# Designing a minibinder for a TPM domain-containing protein

Our target is a TPM domain-containing protein from Spirochaetales: MKKSLTLRILLGLIISLGRIFQIASLEVPPLSGYVNDNARLLSSSESSQIENYLAAVENSSGAQIVLLTIPSLEGDSLESFSIRVAEKWALGQSDRDDGILLLVAFI

Our starting binder: QNNDDYDYYYEQPGEIVSEKGQVVIIGILAVSKNKGKPKKKFKKRKPTPYEKIAIKLAEKLADWVAEILLKKLNQ

Backbone model:
Amino acid sequence: MKKSLTLRILLGLIISLGRIFQIASLEVPPLSGYVNDNARLLSSSESSQIENYLAAVENSSGAQIVLLTIPSLEGDSLESFSIRVAEKWALGQSDRDDGILLLVAFI
Amino acid sequence: QNNDDYDYYYEQPGEIVSEKGQVVIIGILAVSKNKGKPKKKFKKRKPTPYEKIAIKLAEKLADWVAEILLKKLNQ
Repeated sequence: MKKSLTLRILLGLIISLGRIFQIASLEVPPLSGYVNDNARLLSSSESSQIENYLAAVENSSGAQIVLLTIPSLEGDSLESFSIRVAEKWALGQSDRDDGILLLVAFI
Repeated sequence: QNNDDYDYYYEQPGEIVSEKGQVVIIGILAVSKNKGKPKKKFKKRKPTPYEKIAIKLAEKLADWVAEILLKKLNQ
């Protein structure tokens, strides 16, 4: 009985730690356009100027550049998170041309 | 088969450190249009010649965003 209770407590702690690690992984926000300012770092005027620039870049060069800002990496690496964003947003897949993600994040 | 070519290119052109000690990092990830079946796993690679041009344009955007942020964070 004591060994079984101890095992159940240890399993509970392991499961709880696993949930903590899952919480530390950032969710990828939805793709809304060229500028995805989730950290609220840009004024509406700045956001519009960058949107216009990125639309012009795509029209003149074919480069699809998307900006994402996030308020915290929450311990994730910028490279790892960028890859998850590209996977979720299907950058470089399906109907999108070659894609470039500019990611801006607070540590 | 060697994995000399990867599905993505990544660089971190810089970081911003405010006078208050806030740290913002900027990354650029380039991925190629998938001409075949969908990929389940991205692999790191060198940039293509087309991507090199597009990355330079993204670096100009990074400089622009960095200028905006540095001014705001130091106010």

Every structure and every verdict on binding here comes from computation, not measurement.

## Variant 1

The Ile25→Arg + Ala30→Leu + Glu51→Gln variant is predicted to gain affinity. The binder's third strand pairs with a target strand, and there Arg25 keeps its backbone bond to target Ala105 while releasing target Leu73 and Leu78. Leu30 covers target Ile100, which alanine only grazes, and Gln51, on the binder's helix, removes a negative charge near target Asp98. Either might help. This becomes our working design.

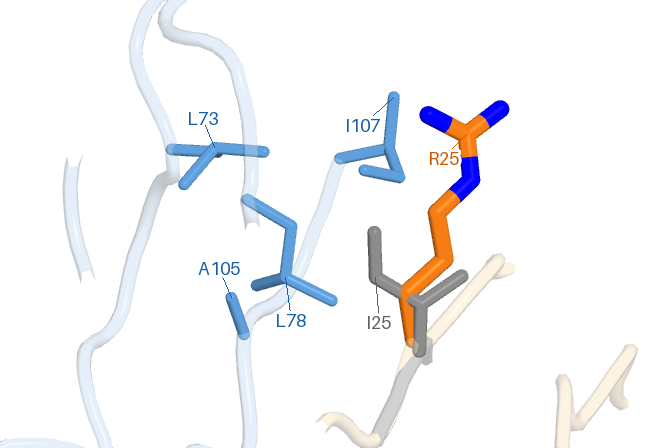
Ile25→Arg, old side chain gray and new orange, with target Leu73, Leu78, Ala105 and Ile107 in blue. These views use one predicted model apiece and draw its polar contacts as dashes; the discussion ignores those that don't recur across predictions.

## Variant 2

Val24→Leu + Arg25→Met + Leu30→Tyr + Ser32→Asn, applied to the working design, yields a looser predicted binder. Along the pairing strand, Leu24 adds target Leu41 and Val104, Met25 reaches target Leu78, and Tyr30 hydrogen-bonds to target Asp98. But salt bridges to target Asp95 and Glu87 disappear, perhaps outweighing those gains.

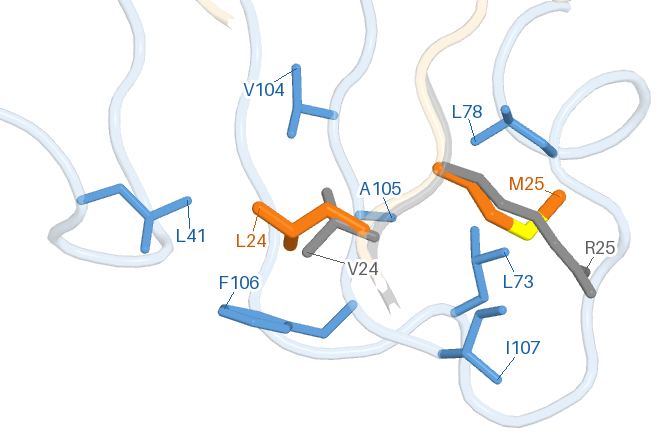
Arg25→Met + Val24→Leu, with target Leu41, Leu78, Val104 and Phe106.

## Variant 3

Lys41→Gln + Tyr50→Arg + Gln51→Pro + Ala58→Ser is expected to lower affinity sharply. Binder loop residue 41 loses its salt bridge to target Glu87, and helix residue 50 its hydrogen bond to target Ser61. Ser58 also puts a hydroxyl against the target's nonpolar Ile65 and Ile100, probably a poor match.

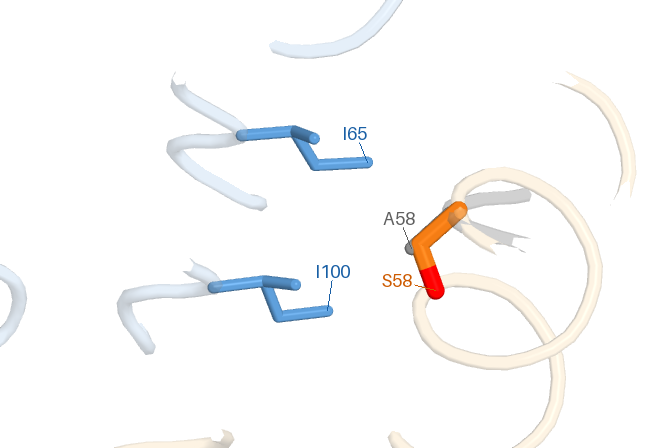
Ala58→Ser, with target Ile65 and Ile100.

## Variant 4

Note that Tyr6→Asp + Val24→Pro + Arg25→Ile + Gly27→Asn is expected to weaken the complex greatly. On the binder's first strand, Asp6 trades a hydrogen bond with target Gln93 for likely repulsion from target Glu87. Proline may strain the pairing strand, although Asn27 there gains a hydrogen bond to target Ser82.

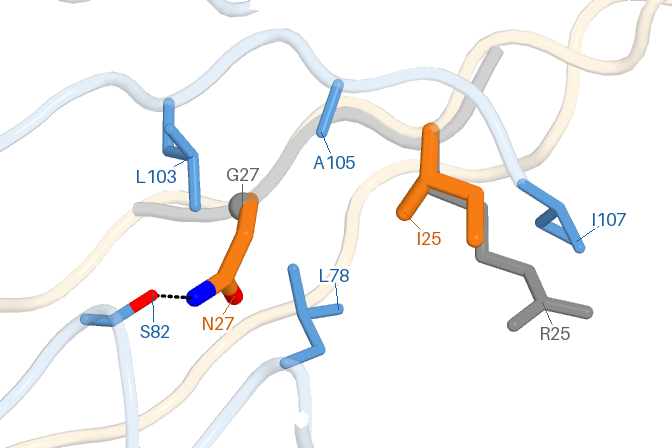
Arg25→Ile + Gly27→Asn, with target Leu78, Ser82 and Ile107.

## Variant 5

The Phe42→Ile + Gln51→Lys + Ile68→Met + Leu69→Trp variant is predicted to lose much affinity. On the binder's helix, Lys51 pairs with target Asp98, and Trp69 spreads across target Leu41, Val104 and Phe106. Yet fourth-strand residue 42 leaves target Ile83 and Glu87, so its ring may matter more than the added bulk.

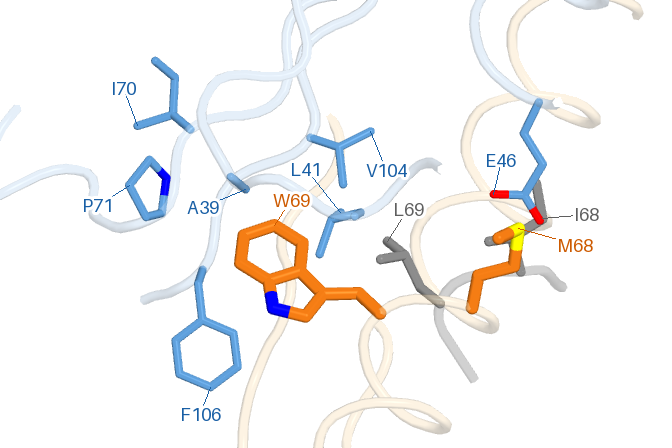
Leu69→Trp + Ile68→Met, with target Leu41, Glu46, Val104 and Phe106.

## Variant 6

Leu29→Glu + Lys33→Met + Ala54→Thr + Ile55→Trp yields a far looser binder in the prediction. The pose shifts: binder residue 29 now pairs with target Leu103 instead of Leu101, and Met33 gives up the salt bridge to target Asp95. Charge where leucine meets target Ile83 may drive the slip, despite new helix contacts with target Ile100.

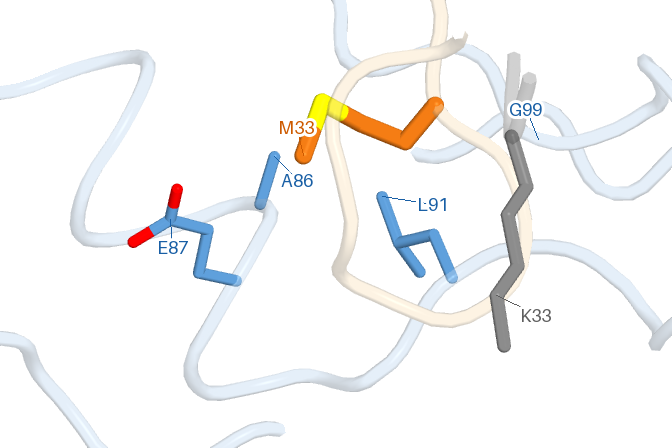
Lys33→Met, the old binder overlaid on the new pose, with target Ala86 and Gly99.

## Variant 7

Ile26→Gln + Ile28→Phe + Lys41→Arg + Ala54→Gln in the binder is expected to lower affinity. Arg41 preserves the salt bridge, while Phe28 and Gln54 add contacts. The likelier cost is on the pairing strand, where polar Gln26 only skims target Leu102 and Val104, a hydrophobic surface that isoleucine covers.

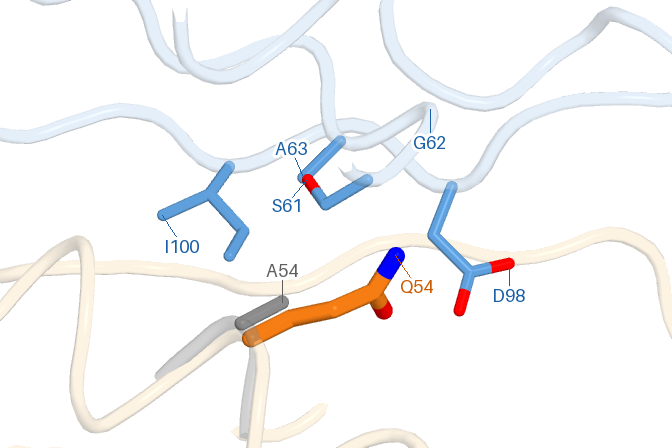
Ala54→Gln, with target Ala63, Asp98 and Ile100.

## Variant 8

Asp5→Tyr + Gly27→Ser + Phe42→Tyr + Leu69→Val is expected to strengthen the complex. On the pairing strand, Ser27 reaches target Leu78. Tyr42 keeps its ring against target Ile83 and Glu87 and adds a hydrogen bond to target Gln93. Both are plausible contributors, since Val69 simply retains target Leu41 and loop residue Tyr5 makes no lasting contact. We carry all four mutations into the working design.

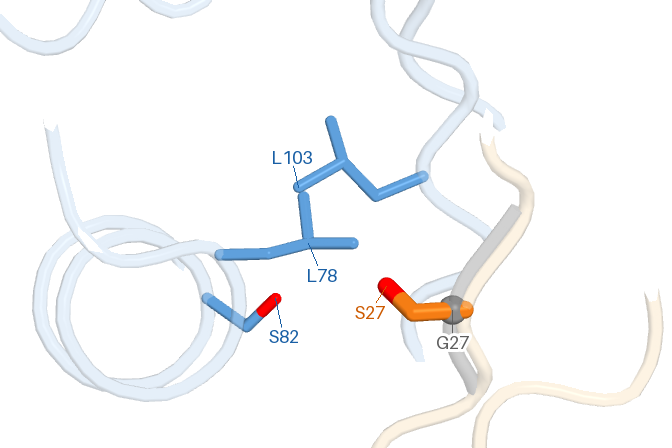
Gly27→Ser, with target Leu78, Ser82 and Leu103.

## Variant 9

The Ser27→Met + Trp64→Gln + Ile68→Asp variant is predicted to lose affinity heavily. Met27 adds contact with target Glu79, but consider the binder's helix. It loses the broad ring covering target Gln49, Ile50 and Tyr53, while Asp68 abandons target Leu42 and probably repels target Glu46.

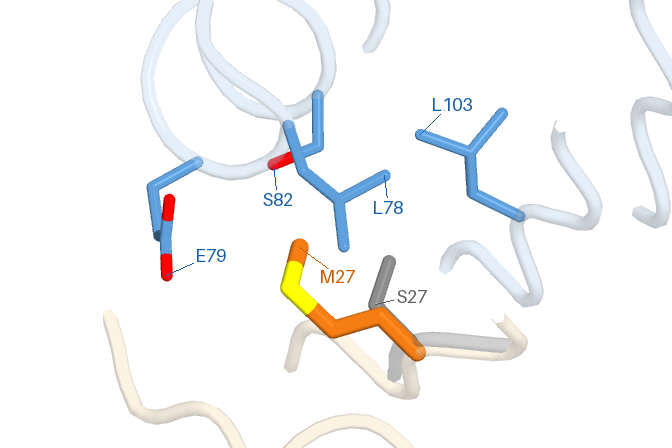
Ser27→Met, with target Leu78, Glu79 and Leu103.

## Variant 10

Gln12→Phe + Leu29→Lys + Lys35→Glu, applied to the working design, yields a much looser modelled complex. In the binder's loops, Phe12 leaves target Leu78, and Glu35 brings like charge near target Asp95. Lys29 keeps its backbone pairing but, like glutamate earlier, loses target Ile83, suggesting this spot prefers a nonpolar side chain.

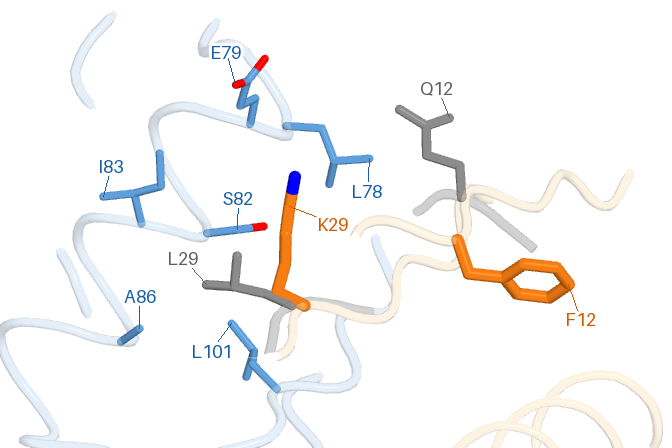
Leu29→Lys + Gln12→Phe, with target Leu78, Ser82 and Ile83.

## Variant 11

Tyr10→Leu + Lys33→Leu + Lys35→Thr + Tyr42→Met is expected to lower affinity steeply. On the binder's strands, Leu10 loses target Leu78, Leu33 cannot form the salt bridge to target Asp95, and Met42 drops the hydrogen bond to target Gln93. That polar target loop seems to want polar partners.

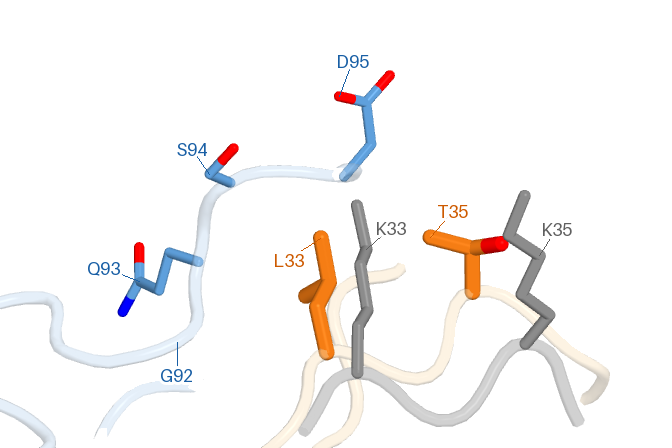
Lys33→Leu + Lys35→Thr, with target Gly92, Gln93 and Asp95.

## Variant 12

Note that Gln12→Glu + Leu30→Ala + Trp64→Leu + Leu73→Gln is expected to weaken the complex. Glu12 still meets target Leu78, but Ala30 only brushes target Ile100. On the binder's helix, Leu64 holds target Ile50 without reaching Gln49 or Tyr53, and Gln73 nearly leaves target Phe106. Thinner hydrophobic coverage is the likely cost.

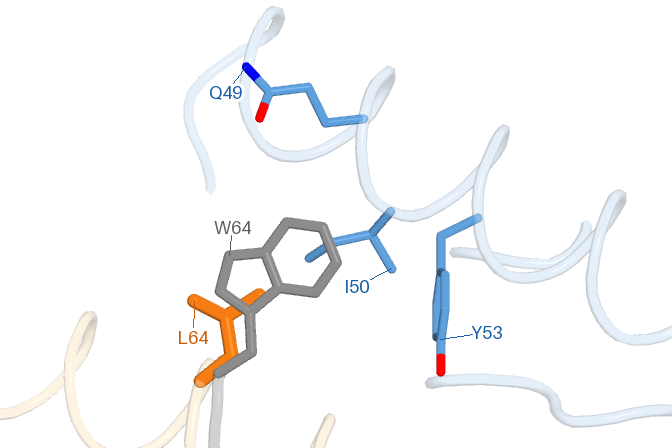
Trp64→Leu, with target Gln49, Ile50 and Tyr53.

## Variant 13

The Arg25→Lys + Leu30→Asn + Ile55→Val + Leu61→Asn variant shows a large predicted loss of affinity. Lys25 gains target Leu78, but helix residue Asn61 presses an amide against target Leu54 and Leu102, and binder Ile26 and Ile28 both release that same Leu102. Burying a polar group here probably disturbs the hydrophobic core.

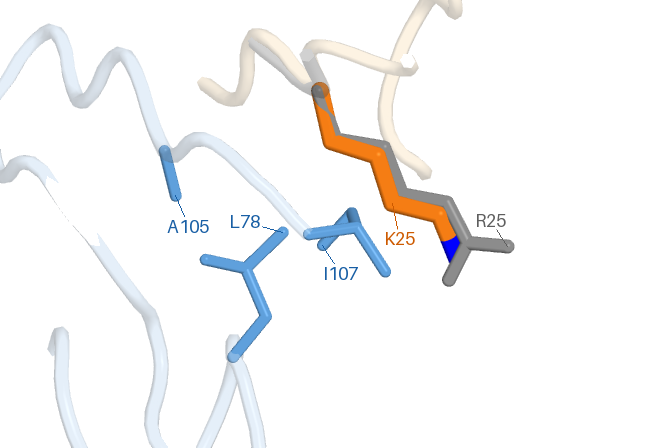
Arg25→Lys, with target Leu78, Ala105 and Ile107.

## Variant 14

Tyr10→Asn + Arg25→His + Ser27→Asp + Lys72→Glu yields a far looser predicted binder. His25 and Asp27 keep their backbone bonds, though Asp27 sets a charge against target Leu78. Asn10 loses target Leu78 and Glu79, and neighbouring binder Tyr8 loses its hydrogen bond, so the first strand appears to loosen. Glu72 scarcely reaches target Leu41.

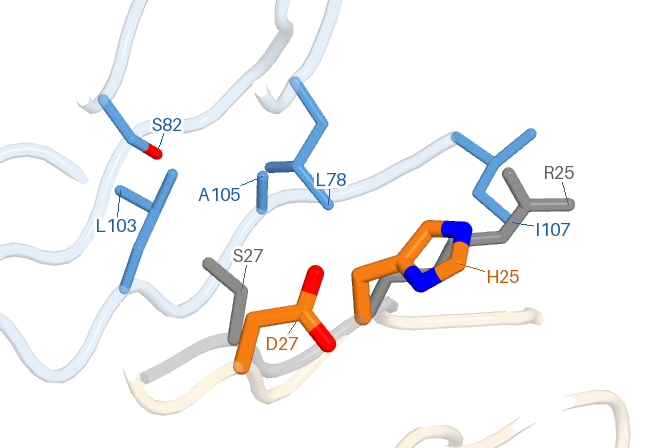
Arg25→His + Ser27→Asp, with target Leu78, Leu103 and Ala105.

## Variant 15

Leu30→Tyr + Ile55→Met + Leu57→His + Leu61→Ile is expected to lower affinity greatly. Yet on the binder's helix, His57 hydrogen-bonds to target Tyr53, and Ile61 keeps leucine's partners. Tyr30 loses target Asp98, and some first-strand contacts rearrange, but the contacts don't readily explain so large a drop.

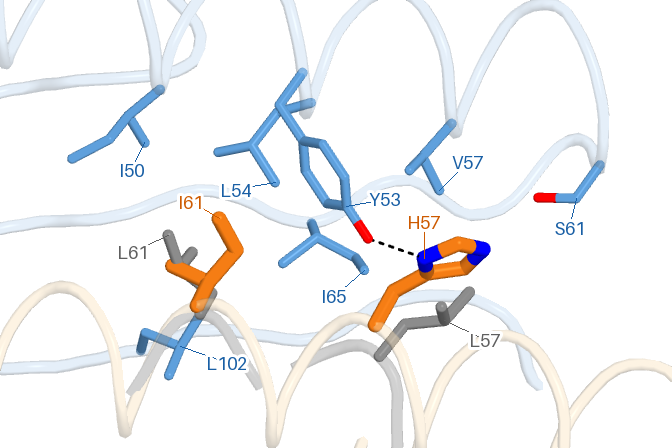
Leu61→Ile + Leu57→His, with target Ile50, Tyr53, Leu54 and Val57.

## Variant 16

Gln22→Phe + Arg25→Lys + Val69→Thr + Lys72→Glu is expected to leave the complex about as strong. On the pairing strand, Phe22 finds no stable partner, while Lys25 keeps its backbone bond and adds target Leu78. On the helix, Thr69 holds target Leu41 as Glu72 retreats. These positions seem tolerant, and the working design stays unchanged.

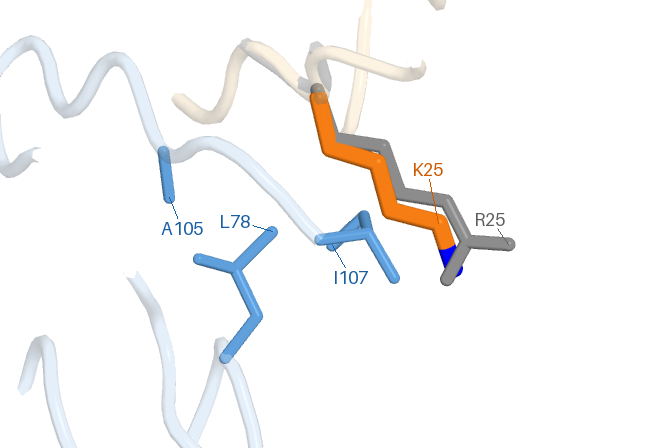
Arg25→Lys, with target Leu78, Ala105 and Ile107.

## Variant 17

The Tyr8→Lys + Val31→Tyr + Lys41→Arg variant is predicted to lose a great deal of affinity. First-strand Lys8 gains a salt bridge to target Glu79 but loses target Ile83. Tyr31, perhaps too bulky for valine's place on the pairing strand, moves from target Leu91 and Gly92 to Ala86 and Glu87. This time, Arg41 loses its salt bridge.

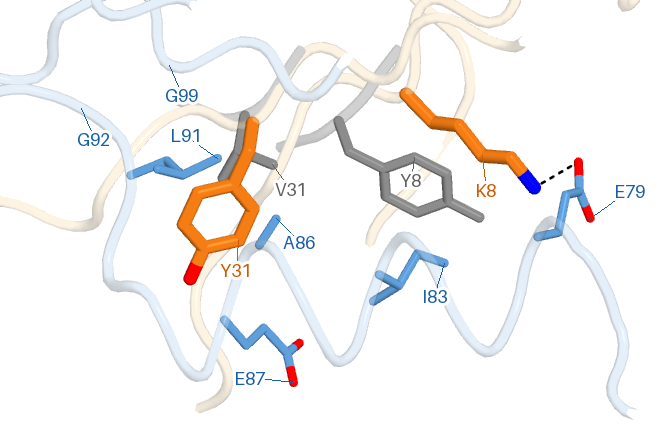
Val31→Tyr + Tyr8→Lys, with target Glu79, Ile83, Glu87 and Leu91.

## What this target wants

Our best design is variant 8, which includes the mutations of variant 1 and is predicted to bind far better than the start: QNNDYYDYYYEQPGEIVSEKGQVVRISILLVSKNKGKPKKKYKKRKPTPYQKIAIKLAEKLADWVAEIVLKKLNQ

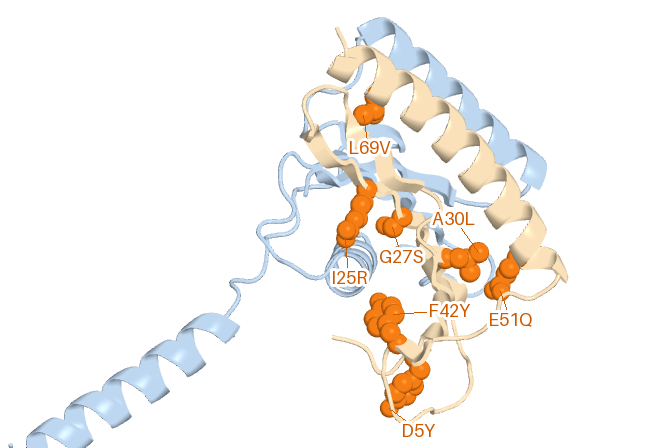
The final complex, target pale blue and binder pale orange, with side chains that differ from the start as orange spheres.

Because the mutations come in groups, each lesson is an inference. The predictions favor a binder strand, residues 23 to 31, paired with the target backbone from Ile107 to Gly99. It needs hydrophobic side chains at 26 and 28 through 31, and a small one, such as serine, at 27. On the binder's helix, they favor Leu61, Trp64 and Ile68 covering the nonpolar patch around target Ile50.

Around that core, they favor binder tyrosines at 6, 8, 10 and 42, which offer both rings and hydroxyls, and lysines at 33, 41 and 44 facing target Asp95, Glu87 and Glu79. They disfavor charge at binder position 29, polar residues at 26 or 61, a smaller residue at 64, and acids beside the target's acids. Extra contacts elsewhere seldom appear to repay those costs.